# Editing a minibinder against NIF3

The starting design is an 84-residue minibinder that lays its β-strands across a mostly helical patch of NGG1p interacting factor NIF3, from Chloroflexota. All structures and binding effects here are computed, with nothing measured at the bench.

Target: MSQVYIVTTVPEDSLEPVLDAISSAGGGIIGHYTHCAFTNAGIGRFKPGDSAKPHLGDVGKINAEPEWRIETFCDRTQAKAVVEAIRAAHPYEQPVIYVIPLLDINTL

Starting binder: DNINVARVDLEDKDGDPLIAVSAFDADTGKFKVAGAYSKKRKKSVRFEATDDFLTLFDSRGDRYEVPAAALKKSGARVRARALQ

On one side, the binder's Ile19, Val21 and Tyr37 gather around target Pro17. Val21 also meets target Ala21, and Tyr37 hydrogen-bonds to target Asp20. On the other side, binder Val5 rests on target Ala85 and Ala88, while binder Arg7 and Arg77 hydrogen-bond to the target backbone where that helix ends.

## Leucine in place of Ala23

The way I see it, leucine in place of Ala23 is a large predicted gain for binding. The alanine, on strand 2, only grazes target Ser24, whereas leucine reaches across both Ser24 and Ala25, plausibly burying more surface.

The binder also shifts. Its Ile3 meets target Ala81, its Val5 trades target Ala88 for Glu84, and its Arg7 moves a hydrogen bond from the backbone of target Ala89 to that of Ala88. This candidate becomes the parent, the design on which further edits are made.

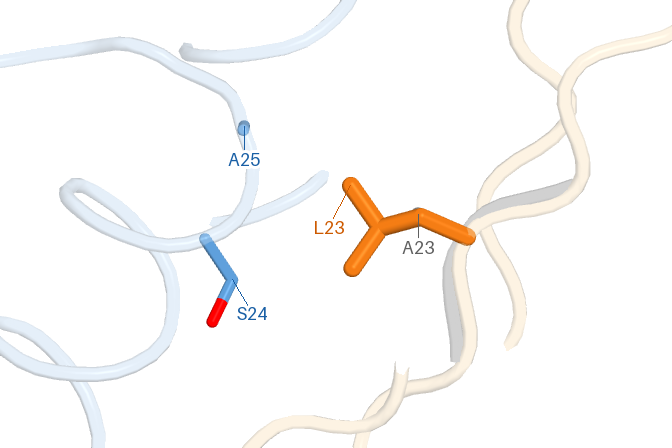
Leucine (orange) in place of Ala23 (gray) beside target Ser24 and Ala25 (blue), with the old binder laid onto the new pose. In every panel, a dashed line is a polar contact in that particular model; the discussion ignores those that don't recur across predictions.

## Valine in place of Ala34

Judged against the parent, valine in place of Ala34 confers greatly diminished predicted binding. The alanine, on strand 3, sits against target Asp20 and Ala21, and with valine the binder cannot be placed reliably. A branched side chain may be awkward in these particular surroundings. The parent stays.

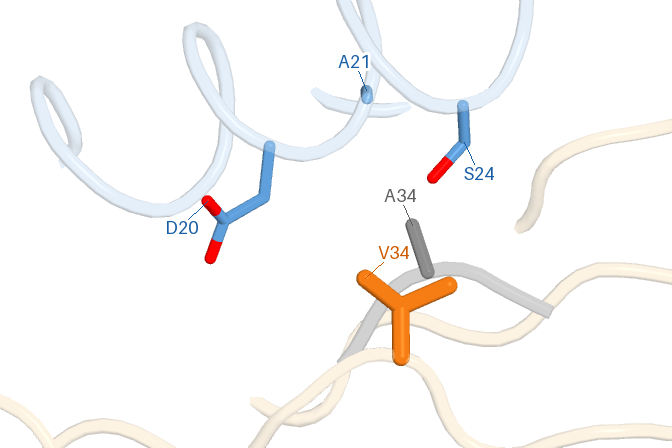
Valine in place of Ala34, with target Asp20, Ala21 and Ser24.

## Valine in place of Ala34, prolines in place of Ser44 and Ser74

Combining valine at 34 with prolines at 44 and 74 probably impairs binding, and severely so in the prediction. Binder Ser44 has no lasting target contact, and Ser74, in a loop, merely brushes target Glu84. No dependable complex emerges, so the prolines do not rescue the valine, and I cannot separate out their own cost.

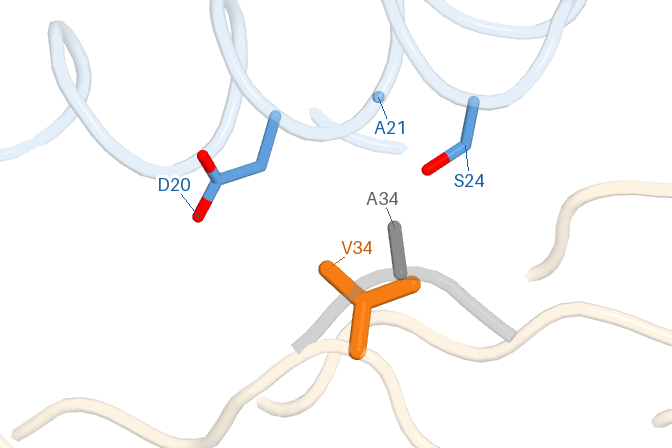
This candidate's valine in place of Ala34, near target Asp20, Ala21 and Ser24.

## Histidine in place of Lys32

With histidine in place of Lys32, predicted affinity falls far below the parent's. The lysine, on strand 3, just reaches target Ser24, and the shorter histidine holds no steady contact. So small a change in contacts hardly explains so large a drop.

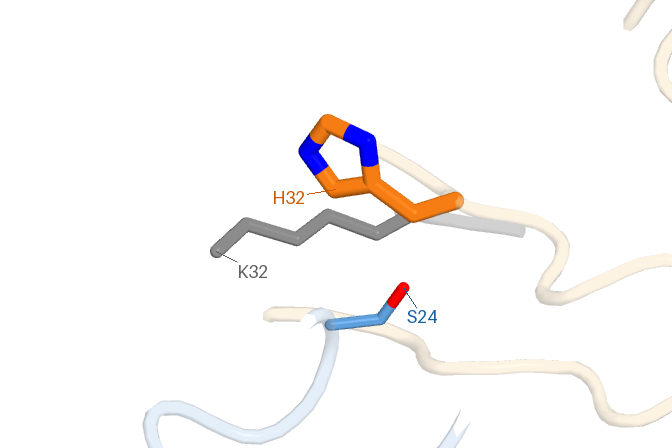
Histidine in place of Lys32, with target Ser24.

## Threonines in place of Ala34 and Lys42, phenylalanine in place of Tyr37

Threonines at 34 and 42 with phenylalanine at 37 seem to diminish predicted affinity. Thr34 keeps target Ala21 but loses Asp20, and Thr42 gives up a faint touch on target Glu16. Phe37 retains only target Pro17, having no hydroxyl to offer Asp20. Binder Arg7 also loses its bond to target Ala88. I suspect the missing hydroxyl matters, though this candidate does not isolate it.

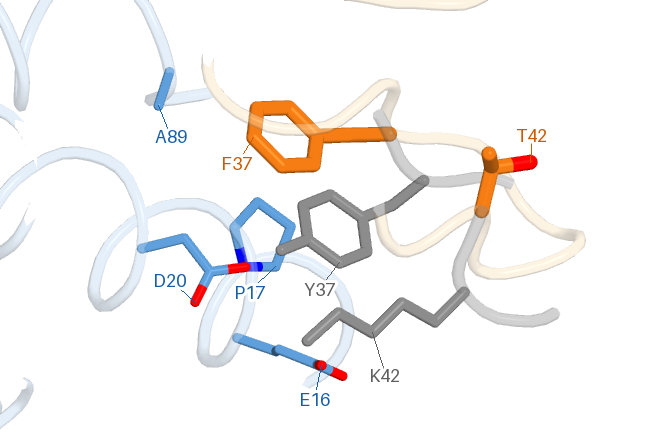
Phenylalanine in place of Tyr37 and threonine in place of Lys42, with target Glu16, Pro17, Asp20 and Ala89.

## Aspartate in place of Arg60

Aspartate in place of Arg60 yields a binder expected to grip the target far less firmly than the parent. This loop arginine has no persistent partner on the target, so contacts do not explain why the binder's placement becomes uncertain. Reversing a charge might disfavor approach to an acidic patch, or unsettle the binder itself.

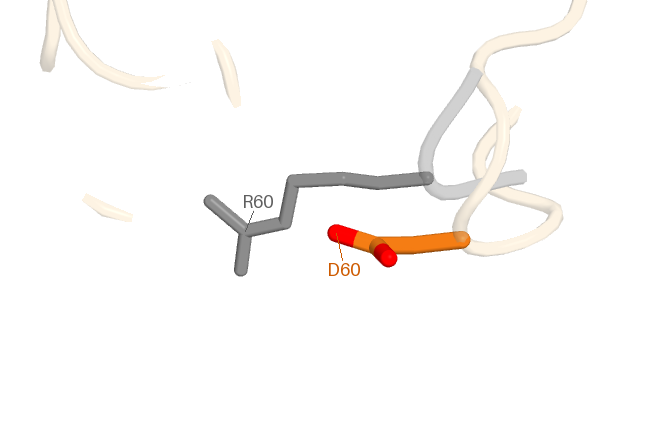
Aspartate in place of Arg60, laid onto the parent's pose, with no target residue near enough to draw.

## Lysine in place of Arg7

As I read it, lysine in place of Arg7 is a heavy loss for modelled binding. The arginine, on strand 1, hydrogen-bonds to the backbone of target Ala88 and His90, and the lysine version finds no convincing fit. Charge alone appears insufficient: arginine's broad guanidinium group can bridge carbonyls in a way that a single amine may not.

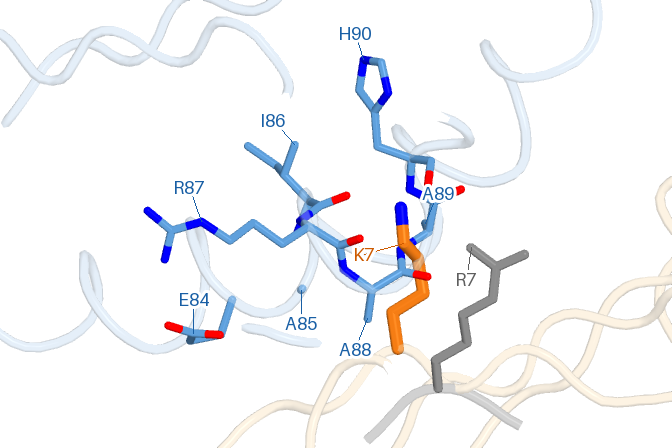
Lysine in place of Arg7, laid onto the parent's pose beside target Glu84 through His90.

## Tyrosines in place of Leu23 and Lys32, glutamate in place of Arg77

Set against the parent, tyrosines at 23 and 32 with glutamate at 77 confer much weaker computed binding. In the parent, Leu23 covers target Ser24 and Ala25, Lys32 skims target Ser24, and Arg77 skims target Arg87. The candidate has no trustworthy pose. Two rings may crowd the same spot, but the charge reversal could also contribute.

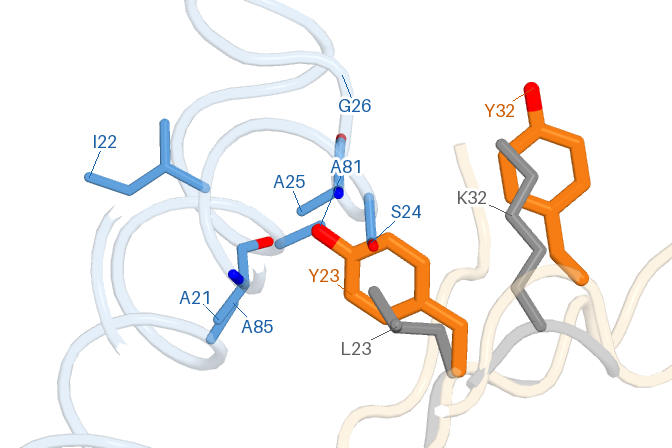
Tyrosines in place of Leu23 and Lys32, laid onto the parent's pose near target residues including Ala21, Ser24 and Ala25.

## Glutamate in place of Leu23

Glutamate in place of Leu23 probably impairs binding, by a wide predicted margin. Leucine's packing against target Ser24 and Ala25 gives way to an unresolved interface. Burying a carboxylate is costly, and neither target residue offers a compensating charge.

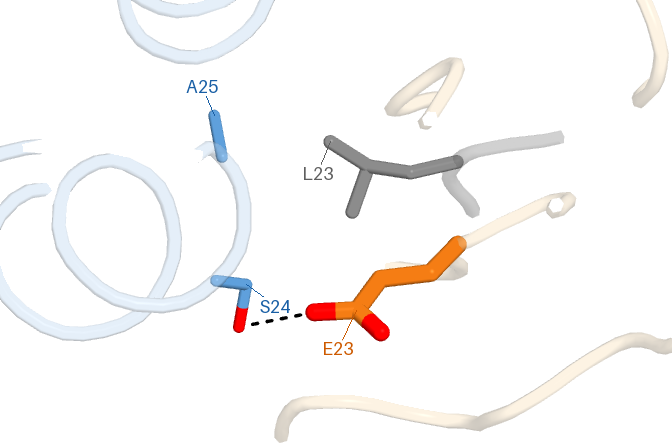
Glutamate in place of Leu23, with target Ser24 and Ala25.

## Tyrosine in place of Ala6

With tyrosine in place of Ala6, computed affinity decreases sharply relative to the parent. The alanine makes only glancing contact with target Ala88, and the tyrosine version does not dock reliably. The contacts say little here, though a bulky ring could disturb strand 1 between binder Val5 and Arg7.

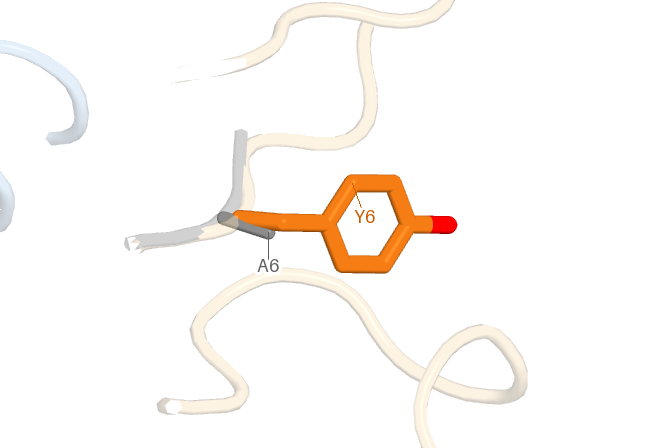
Tyrosine in place of Ala6, with no target residue close enough to show.

## Alanine in place of Leu23, leucine in place of Ala70, lysine in place of Arg79

Alanine at 23, leucine at 70 and lysine at 79 together seem to diminish modelled affinity greatly. Positions 70 and 79 make no steady target contact before or after. Ala23 again only grazes target Ser24, and the binder slides back: its Ile3 leaves target Ala81, while its Val5 and Arg7 return to target Ala88 and Ala89, respectively. This mirrors the first candidate and points to the lost leucine.

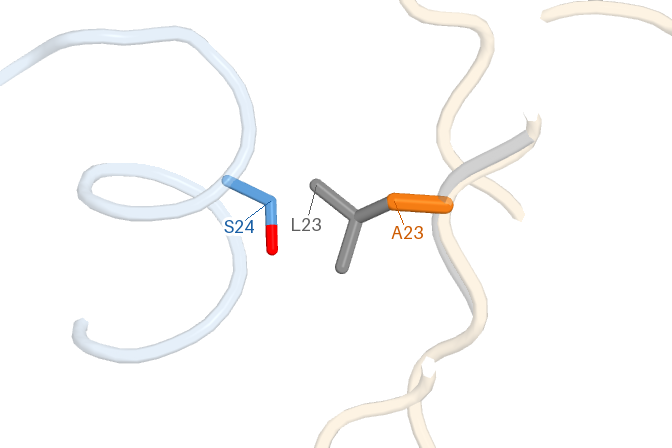
Alanine in place of Leu23 near target Ser24, with the old binder laid onto the new pose.

## Methionine in place of Arg7

Methionine in place of Arg7 yields a binder predicted to hold the target much less firmly than the parent. Its side chain is long but cannot donate arginine's hydrogen bonds to target Ala88 and His90, and no clear binding mode appears. Together with the lysine result, this suggests a need for the guanidinium group.

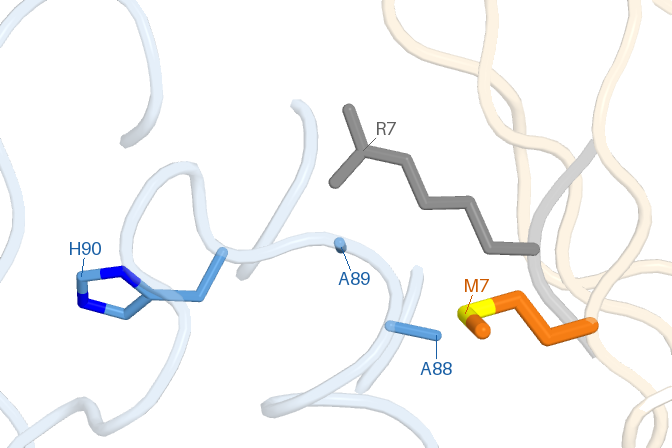
Methionine in place of Arg7, with target Ala88, Ala89 and His90.

## Phenylalanine in place of Ile19, valine in place of Ala34, aspartate in place of Ala70

To my eye, phenylalanine at 19 with valine at 34 and aspartate at 70 is a predicted gain for binding. In the parent, Ile19 only brushes target Ala88, whereas Phe19 lies against target Pro17, a natural partner for an aromatic ring. Val34 keeps target Asp20 and Ala21 and adds Ser24. Position 70 stays out of the interface. Elsewhere, binder Lys42 gains a salt bridge to target Asp13, and binder Arg7 loses its bond to target His90.

Valine alone is strongly unfavorable, so its companions presumably accommodate or outweigh it, but no single edit can take the credit. All three carry forward into the new parent.

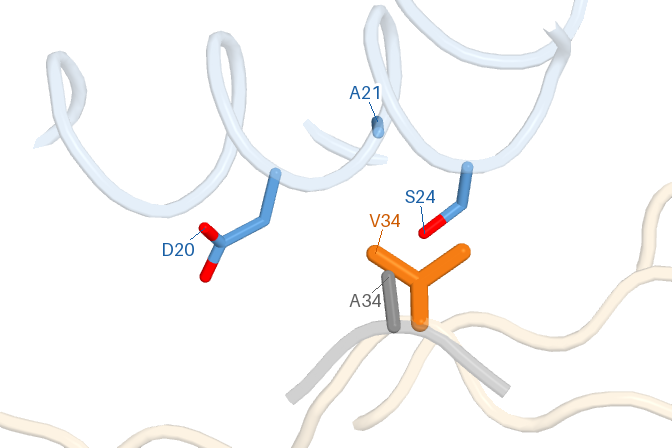
Valine in place of Ala34 in this combination, with target Asp20, Ala21 and Ser24.

## Tryptophan in place of Val5, valine in place of Tyr37, arginine in place of Lys42

Judged against the new parent, tryptophan at 5, valine at 37 and arginine at 42 confer far poorer predicted binding. Each replaces a residue in contact: Val5 with target Glu84 and Ala85, Tyr37 with target Pro17 and Asp20, and Lys42 with target Asp13. No credible pose remains. Tryptophan may be too large and valine too short, but the effects are entangled.

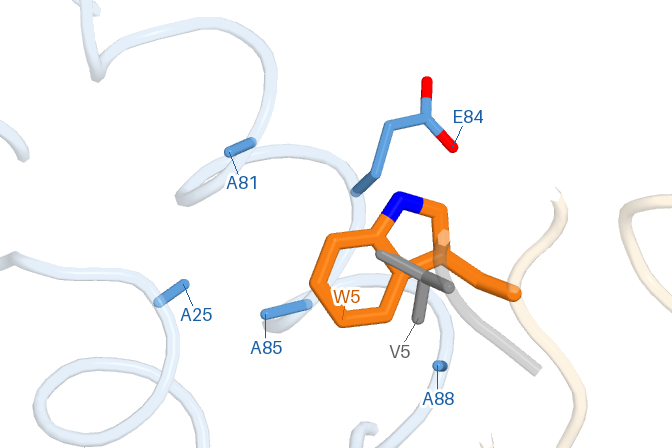
Tryptophan in place of Val5, with target Ala25, Ala81, Glu84, Ala85 and Ala88.

## Tyrosine in place of Ile3

Tyrosine in place of Ile3 probably impairs binding, and the computed loss is large. Isoleucine rests on target Ala81, while the tyrosine version has no well-defined placement. That small methyl group may suit a compact aliphatic partner better than a long ring with a polar tip.

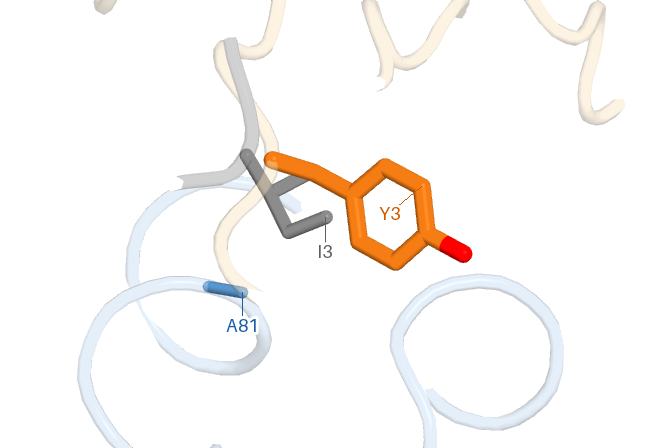
Tyrosine in place of Ile3, with target Ala81.

## Methionine in place of Tyr37

With methionine in place of Tyr37, expected affinity drops steeply from the parent's. Tyrosine sets its ring against target Pro17 and hydrogen-bonds to target Asp20. Methionine has neither ring nor hydroxyl, which may be why the complex no longer resolves. The parent stays.

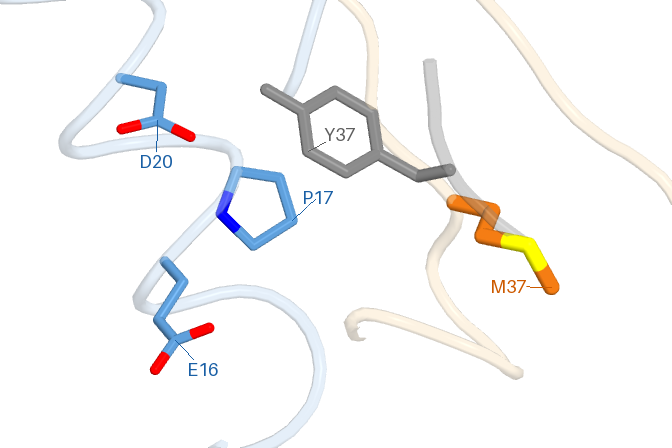
Methionine in place of Tyr37, with target Glu16, Pro17 and Asp20.

## The resulting design

The best design carries Phe19, Leu23, Val34 and Asp70. Its interface is confidently modelled, and its predicted binding is far better than the starting design's.

Final binder: DNINVARVDLEDKDGDPLFAVSLFDADTGKFKVVGAYSKKRKKSVRFEATDDFLTLFDSRGDRYEVPAADLKKSGARVRARALQ

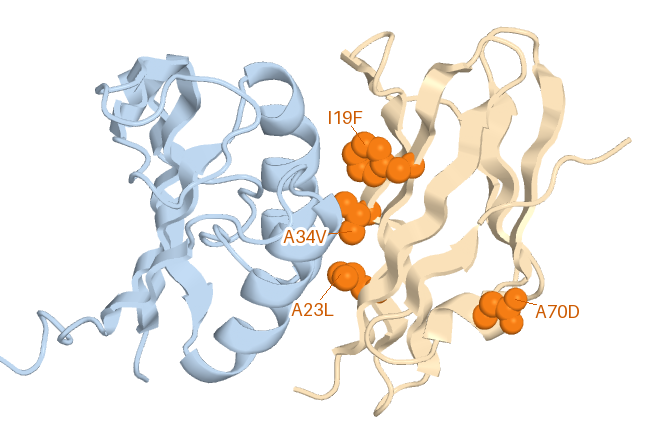
The final complex, with the target pale blue, the binder pale orange and side chains that differ from the start as orange spheres.

## What this target wants

The predictions favor moderately sized aliphatic side chains over the target's alanine-rich helices. The clearest case is binder Leu23 on target Ser24 and Ala25, accompanied by Ile3 on target Ala81, Val5 on target Glu84 and Ala85, and Val21 on target Ala88 and Ala89. The binder's aromatic Phe19 and Tyr37 cover target Pro17, though Phe19, Val34 and Asp70 are supported only as a set.

The favored polar anchors are binder Arg7, bonded to the backbone of target Ala88, and Tyr37, bonded to target Asp20. In the final model, binder Lys32 also bonds to the backbone of target Ser24, and Lys42 pairs with target Asp13.

On the binder, the predictions disfavor tyrosine at 3 or 6, alanine or glutamate at 23, histidine at 32, aspartate at 60, valine at 34 on its own, and replacements for Arg7 or Tyr37 that keep only their charge or hydrophobic bulk.